# Editing a minibinder against an Actinomycetes carrier domain-containing protein

Target, the carrier domain-containing protein or one domain of it: MTSGTESRTDDVQGVVLDFLRARTGAEWDAERDLFAEGGLSSLFAMELVVHLEQCFDVEIAGPDLRLDNFRTVRAMTALVDRLRAGGAGG

Starting binder, 67 residues: SSDRERELIREIREAVREYAAEGEPTEELIEDIARILERNGIDPNNLDDTLFAALYEAFREVKREQQ

Predicted complex (target, then binder):
């Protein structure tokens, strides 16, 4: 059972949830505010940016480097989807 | 960005480079960045977007040198 491996690039939400579970040992969902519980610092967002860029071959730079884009798994998914659809696949 | 921000980013870049040379995972680097920020009077749990972007740009630059 290799869930998630073959659909990594199509399952942004799943990839991010797996990462969060591995790093925090806690359960997360797409709408939960990562910063509201006081459990994750805004510096942790740096690891999230690195992870997203590596997993999905996108570049997150300039105005996209805003903490709100990483506040929830849903926000990160929307960001990655937008970057991939915009053809900036650099 | 201000002269203070540039000096802070330079200090952080040196810390990132030290971890890149050792092959350490990013989680320990994040802890060291937090300590640097605290020494400079900045709350690592409440970054503004400008500083966050500058920190990530510094991290990305060093990681590219590693690869």
């Amino acid at each position: 059972m290799t869930s998630g491996t073959e659909s990594r690039t199509d399952d942004v939400q799943g990839v991010v949830l797996d990462f969060l579970r591995a790093r925090t040992g806690a359960e997360w969902d797409a709408e939960r505010d990562l910063f509201a519980e006081g459990g994750l610092s805004s510096l942790f967002a740096m690891e999230l940016v690195v992870h997203l860029e590596q997993c999905f071959d996108v570049e997150i730079a300039g105005p996209d480097l805003r903490l709100d884009n990483f506040r929830t798994v849903r926000a990160m998914t929307a960001l990655v989807d937008r970057l991939r659809a915009g053809g900036a696949g650099g | 960005s201000s002269d203070r921000e540039r000096e802070l980013i330079r200090e952080i870049r040196e810390a990132v480079r030290e971890y890149a040379a050792e092959g350490e995972p990013t989680e320990e680097l994040i802890e060291d960045i937090a300590r640097i920020l605290e020494r400079n009077g900045i709350d690592p749990n409440n970054l503004d977007d400008t500083l966050f972007a500058a920190l990530y740009e510094a991290f990305r630059e060093v990681k590219r040198e590693q690869q």

The target site was a largely helical hydrophobic patch (Leu43, Ala45, Met46, Val49, Val50, Leu65, Leu67, Phe70), accompanied by Ser41, Ser42 and the charged Arg23, Glu47, Glu53, Glu59 and Arg66. The binder met it with helices 2 and 3 and their connecting loop.

All complexes were modeled, and all binding outcomes were predictions rather than measurements. Each variant edited the current lead, meaning the best binder so far, and replaced it only if predicted to bind better.

## N45D

Binder loop residue Asn45 grazed target Ser41 and Ser42. Predicted binding of the N45D variant was essentially unchanged. Asp45 rested against target Ser41 and hydrogen-bonded to it, perhaps only repaying the cost of displacing water.

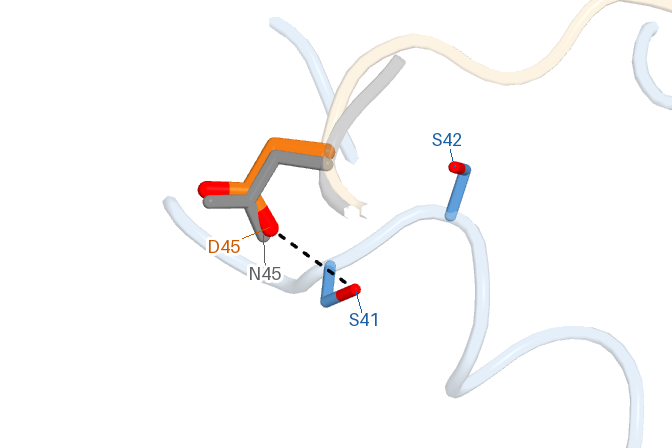
N45D near target Ser41 and Ser42, with the old side chain gray, the new one orange and target residues blue. These views use one predicted model apiece and draw its polar contacts as dashes; a bond that most other predictions lack is treated as absent in the text.

## L47I/F52P

Binder loop residue Leu47 contacted target Ser42 and Leu43, while Phe52 in helix 3 lay against target Ala45, Met46, Leu65, Leu67 and Phe70. The model indicated severely impaired binding. No reliable bound arrangement emerged. Proline probably disrupted the helix, although the edits were not separated.

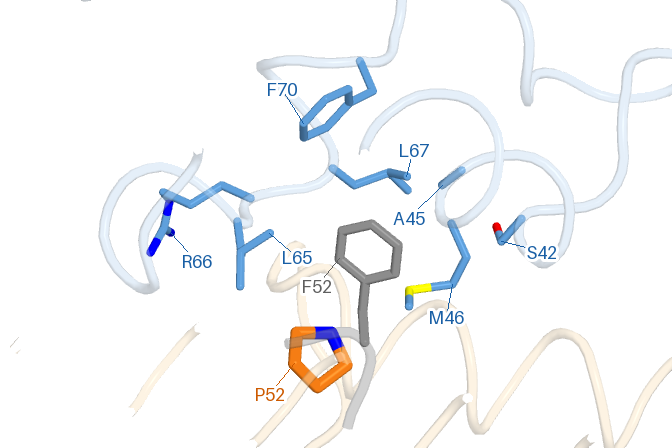
F52P amid target Ala45, Met46, Leu65, Leu67 and Phe70.

## Q67M

The binder's terminal Gln67 had no lasting target contact. The predicted interaction was unaffected. Methionine found no partner either, presumably lying too far away.

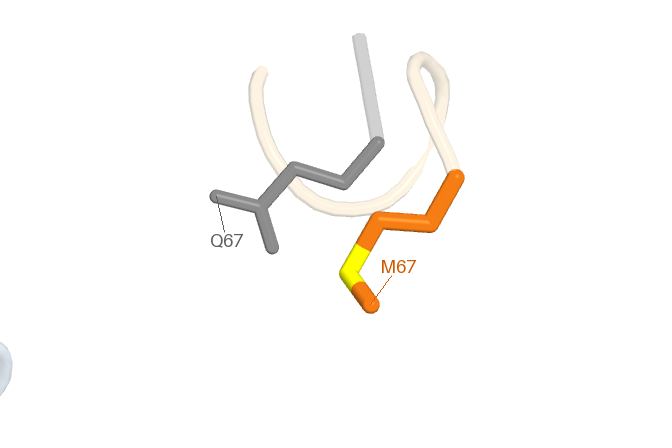
Q67M, with the old binder overlaid on the new pose and no target residue nearby.

## E57Q

Glu57 in binder helix 3 leaned on target Leu65. The edited interface was predicted to bind no differently. Gln57 made no steady contact, suggesting that this one was dispensable.

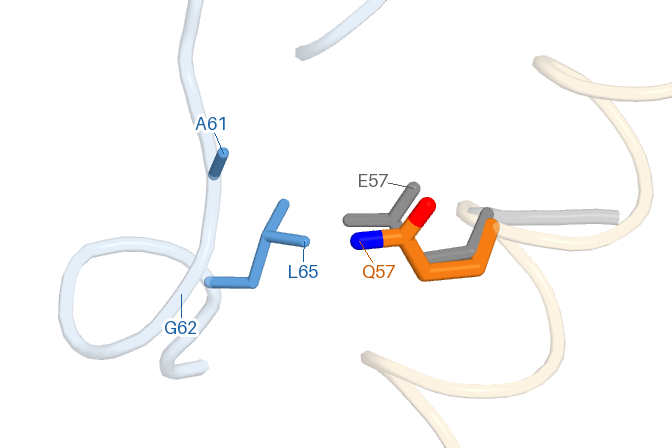
E57Q near target Ala61, Gly62 and Leu65.

## A53K/R64K

In binder helix 3, Ala53 touched target Leu65 and Arg64 skimmed target Glu59. The model expected binding to hold. Lys53 reached target Gly62 and Leu65, while Lys64 had no steady partner. Binder Pro44 gained a backbone hydrogen bond to target Leu43, and binder Glu57 left target Leu65, so small changes may have canceled.

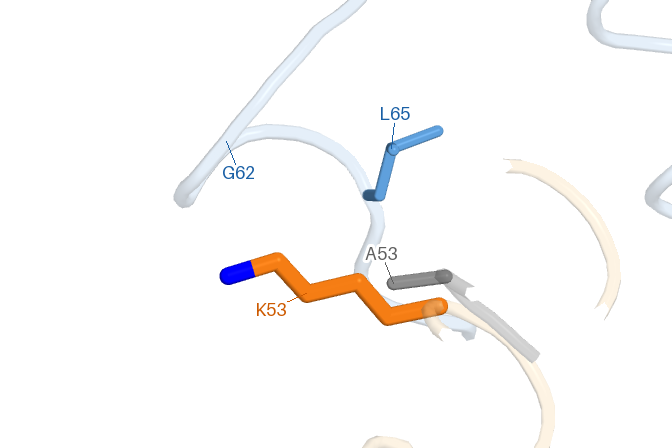
A53K beside target Gly62 and Leu65.

## L37Y/P44Y

Binder Leu37 (helix 2) and Pro44 (loop) both touched target Leu43, and Pro44 had a backbone hydrogen bond with target Ser42. The variant was predicted to perform worse than the current lead. The tyrosines kept these contacts, but binder Phe52 lost target Met46. Extra bulk around Leu43 may have shifted the fit.

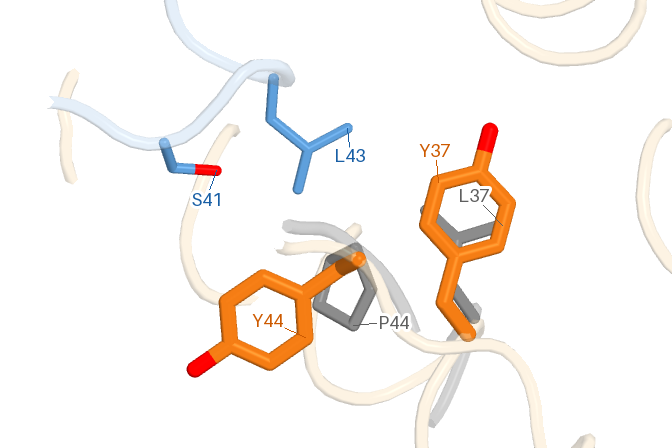
L37Y/P44Y with target Ser41 and Leu43.

## L47I/L55F

Binder Leu47 sat against target Ser42 and Leu43, while Leu55 in helix 3 brushed target Leu43 and Met46. Binding-wise, the variant was predicted to be impaired. Ile47 preserved its contacts and Phe55 pressed on Leu43 and Met46, but binder Ala53 lost target Leu65 and binder Phe59 lost target Val50. The new ring may have nudged helix 3, though isoleucine's branching could also have mattered.

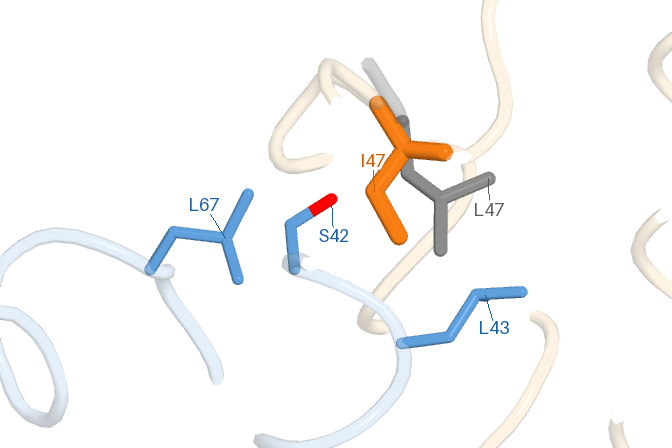
L47I with target Ser42, Leu43 and Leu67.

## E27P/R60H

Binder Glu27 (helix 2) formed a salt bridge with target Arg23. Binder Arg60 (helix 3) paired with target Glu53 and Glu59 and hydrogen-bonded to the target's Ile60 backbone. Model output pointed to impaired binding. Pro27 and His60 only grazed the charged partners, so lost polar interactions at either position could have been responsible.

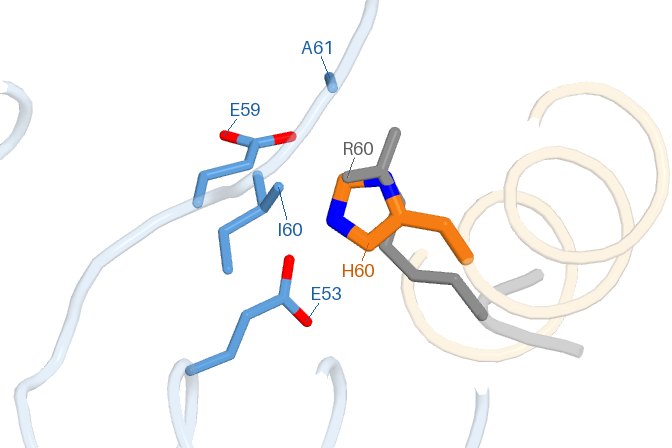
R60H near target Glu53, Glu59 and Ile60.

## L47H

Besides touching target Ser42 and Leu43, binder Leu47 had a backbone hydrogen bond with Ser42. With histidine, the computed interaction suffered. His47 met target Phe35 instead. Binder Pro25 gained target Val50, but binder Pro44 lost its bond with Ser42 and binder Arg60 its bridge to target Glu59. A polar ring apparently seated the loop poorly.

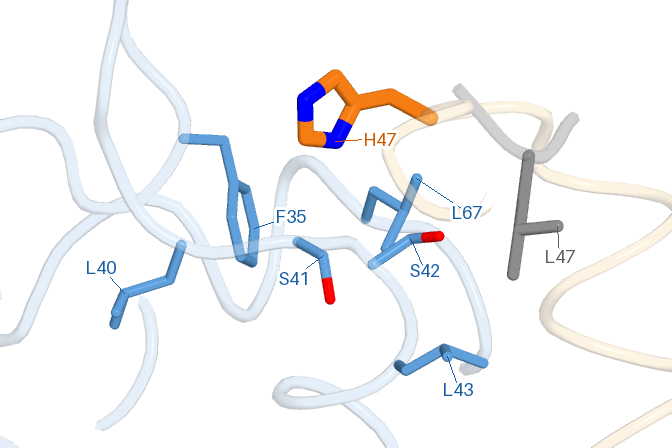
L47H with target Phe35, Ser42 and Leu43.

## I33V/E57H

Binder Ile33 (helix 2) touched target Leu43, and binder Glu57 touched target Leu65. The modeled interface bound worse. Both replacements kept their partners, but binder Leu47 lost Leu43. Valine may have loosened that hydrophobic cluster, though histidine's share was unresolved.

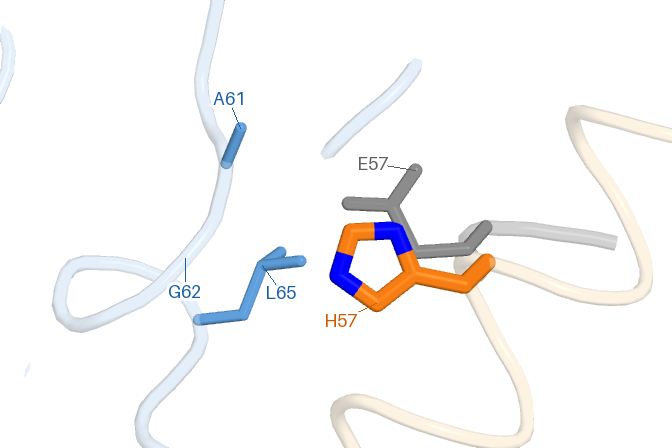
E57H near target Ala61, Gly62 and Leu65.

## D48S/F59Y

Binder loop residue Asp48 had no steady partner, while Phe59 in helix 3 covered target Met46 and Val50. The model expected binding to rise, and this variant became the current lead. Ser48 brushed target Leu67, Tyr59 kept the ring's contacts, and binder Asn46 gained a backbone hydrogen bond with target Ser42. Removing a charge may have settled the loop, or the hydroxyl may have suited a partly exposed ring.

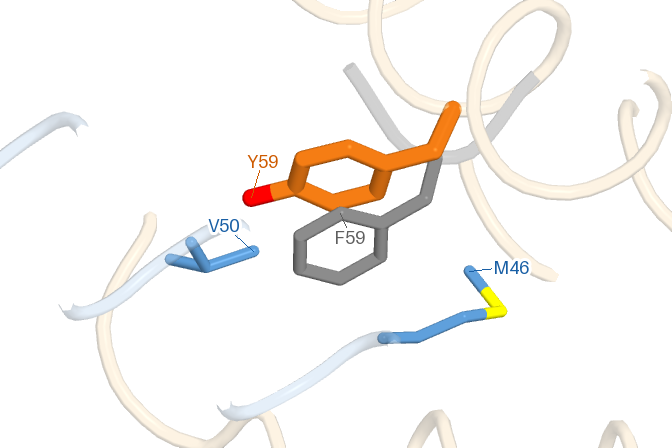
F59Y against target Met46 and Val50.

## E27P/N45D

Binder Glu27 paired with target Arg23, and binder Asn45 now hydrogen-bonded to target Ser41. The variant was predicted to perform on par with the current lead. Pro27 rested on Arg23 and Asp45 kept the Ser41 bond. Binder Asn46 lost its bond with target Ser42, while binder Pro25 reached target Val50. The salt bridge appeared expendable.

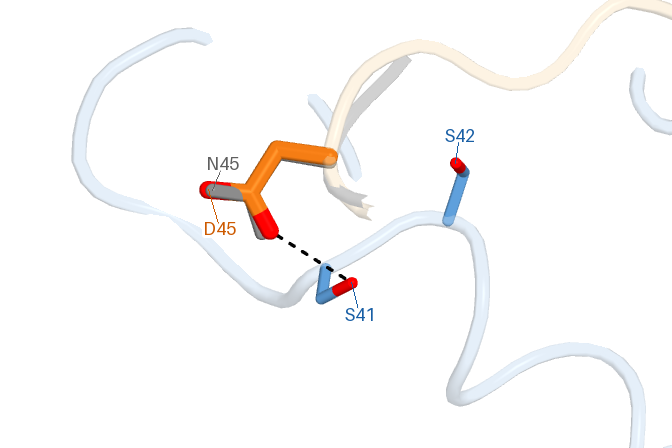
N45D beside target Ser41 and Ser42.

## T26M/Y56I

Binder Thr26 (helix 2) touched target Glu47. Binder Tyr56 (helix 3) contacted target Val49, Val50, Glu53 and Leu65, hydrogen-bonding to Glu53. Predicted binding improved, and both edits were carried forward. Met26 lay on target Met46 and Glu47, and Ile56 on target Met46, Val49 and Leu65. Nonpolar coverage of Met46 plausibly outweighed the lost hydrogen bond, but neither edit was isolated.

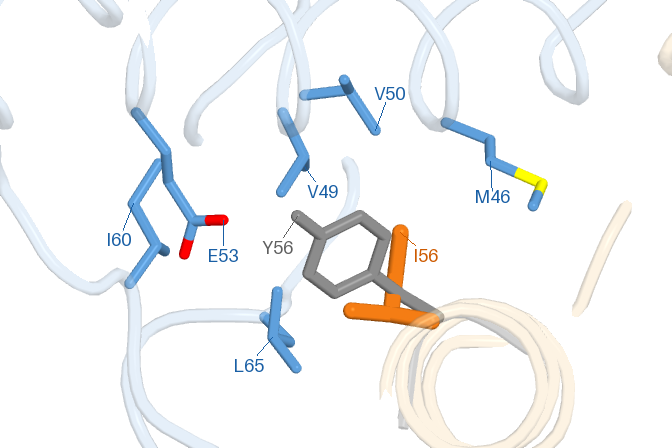
Y56I among target Met46, Val49, Glu53 and Leu65.

## M26E/D49E

Binder Met26 covered target Met46 and Glu47. Binder Asp49 (helix 3) touched target Arg66 and hydrogen-bonded to the target's Leu67 backbone. The model reported greatly impaired binding. Glu26 sat near the like-charged Glu47, Glu49 exchanged the backbone bond for a salt bridge with Arg66, and binder Glu27 lost target Arg23. Repulsion and the lost backbone bond were both plausible causes.

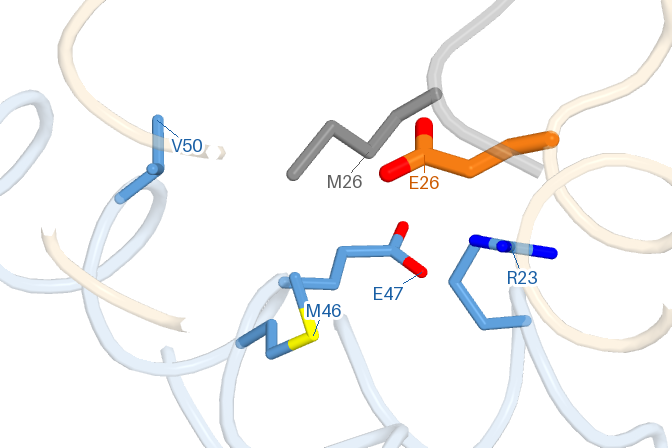
M26E with target Arg23, Met46, Glu47 and Val50.

## E27P

Binder Glu27 bridged to target Arg23 but also lay near target Glu47. The modeled interaction was essentially unaffected. Pro27 still touched Arg23, and relief from repulsion may have offset the lost attraction. This suggested that R60H had caused the E27P/R60H decline, albeit in an earlier lead.

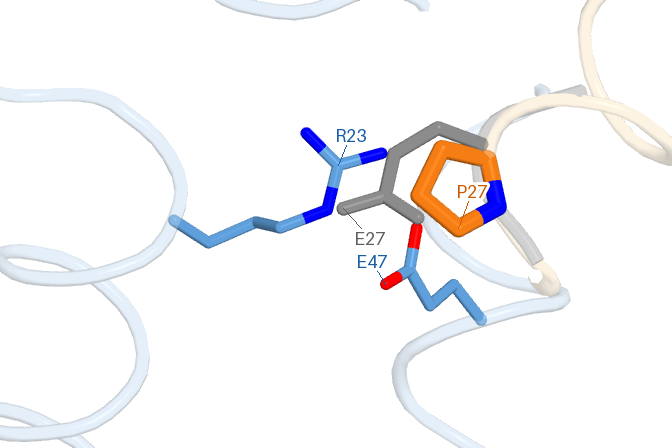
E27P near target Arg23 and Glu47.

## L37V/F52I

Binder Leu37 touched target Leu43, and binder Phe52 spanned target Ala45, Val49, Leu65, Arg66, Leu67 and Phe70. The interface was predicted to bind worse. Val37 lost steady contact, Ile52 kept only Leu67, and binder Met26 and Ile30 left target Met46. These smaller, beta-branched side chains probably lacked the necessary reach or shape.

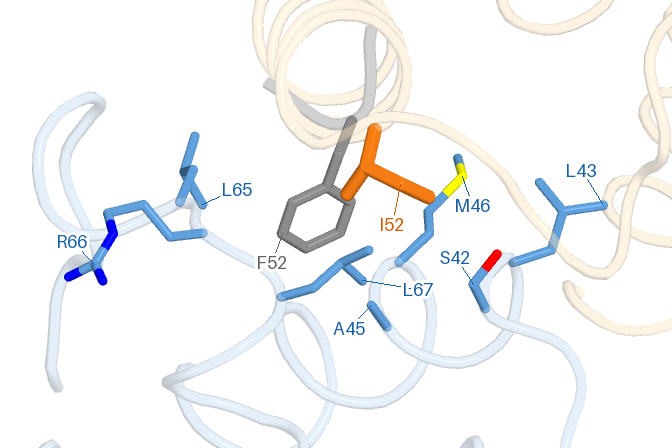
F52I with target Ala45, Met46, Leu65 and Leu67.

## S48L/L55A

Binder Ser48 lightly touched target Leu67, as binder Leu55 did target Leu43 and Met46. The model expected binding to fall sharply. Leu48 had no steady partner, and Ala55 met Met46. Binder Ile30 lost Met46, and binder Pro44 lost backbone bonds with target Ser41 and Leu43. Contacts at the edited positions hardly explained so large a drop; the binder's own packing may have suffered.

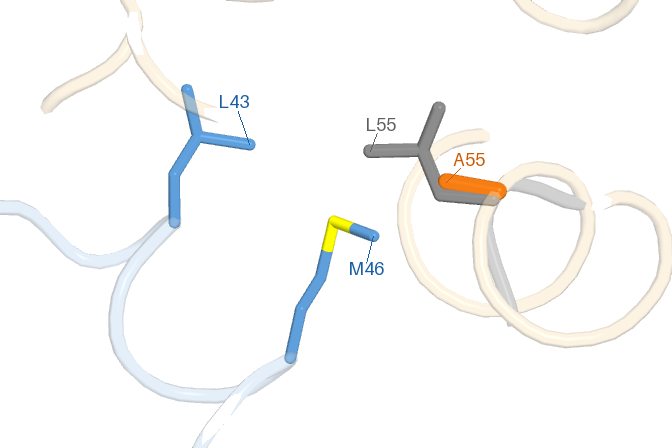
L55A beside target Leu43 and Met46.

## E27D/I33Q

Binder Glu27 paired with target Arg23, and binder Ile33 lay against target Leu43 and Met46. The variant was predicted to perform far worse than the current lead. Asp27 retained the bridge, but Gln33 lost Leu43, and binder Met26 and Ile30 lost Met46. Since position 27 had tolerated proline, a polar amide in the hydrophobic cluster was the likelier cause.

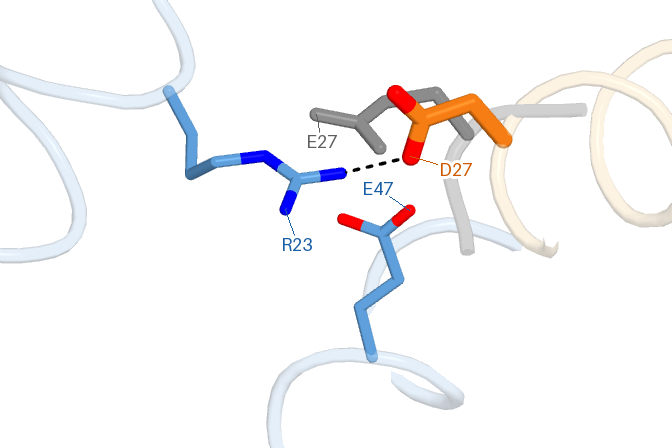
E27D near target Arg23 and Glu47.

## F52L

Binder Phe52 still contacted target Ala45, Val49, Leu65, Arg66, Leu67 and Phe70. Binding-wise, the variant was predicted to improve, and it became the current lead. Leu52 gave up Val49 and Arg66 but gained target Met46, which binder Leu55 also engaged as binder Met26 withdrew. Branching farther from the backbone than isoleucine, leucine probably reached the patch while fitting more easily than a ring.

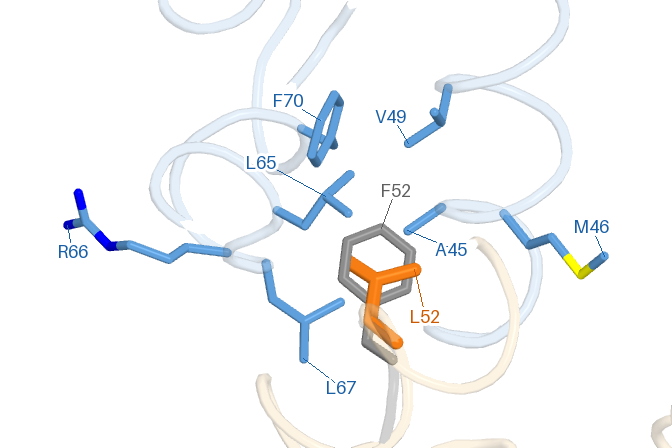
F52L amid target Ala45, Met46, Leu65, Leu67 and Phe70.

## The final design

The best design carried T26M/D48S/F52L/Y56I/F59Y. Its interface was confidently modeled, and its predicted binding was far better than the starting binder's.

Final sequence: SSDRERELIREIREAVREYAAEGEPMEELIEDIARILERNGIDPNNLSDTLLAALIEAYREVKREQQ

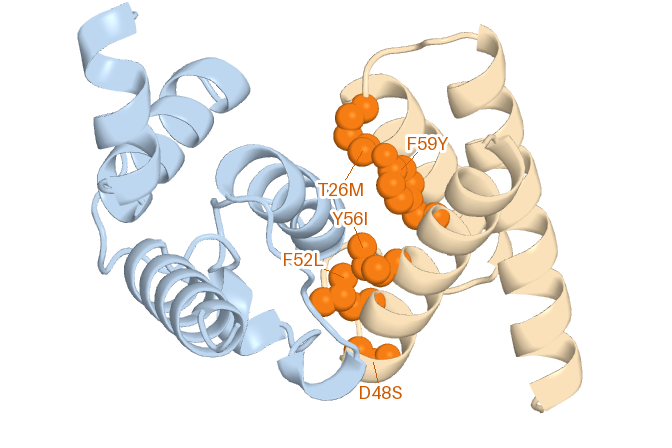
The final complex, with the target pale blue, the binder pale orange and the changed side chains as orange spheres.

## What this target wants from a binder

The predictions favored well-fitted nonpolar side chains around target Leu43 and Met46, supplied by binder Ile30, Ile33, Leu37, Leu47 and Leu55. Binder Leu52 and Ile56 extended this coverage toward target Leu65, while binder Met26 and Tyr59 covered target Val50. Among the retained edits, only F52L was assessed alone.

The favored polar contacts were backbone hydrogen bonds between binder loop 44–47 and target Ser41–Leu43, binder Asp49 bonding to the target's Leu67 backbone, and binder Arg60 reaching target Glu53 and the Ile60 backbone. Binder positions 27, 45, 53, 64 and 67 tolerated some change, and 57 accepted glutamine.

The predictions argued against histidine at binder position 47. On the weaker evidence of paired edits, they also discouraged negative charge at 26, a smaller or polar residue at 33, bulky rings at 37 and 44, shortening 37, proline or isoleucine at 52, resizing 55, and histidine at 60.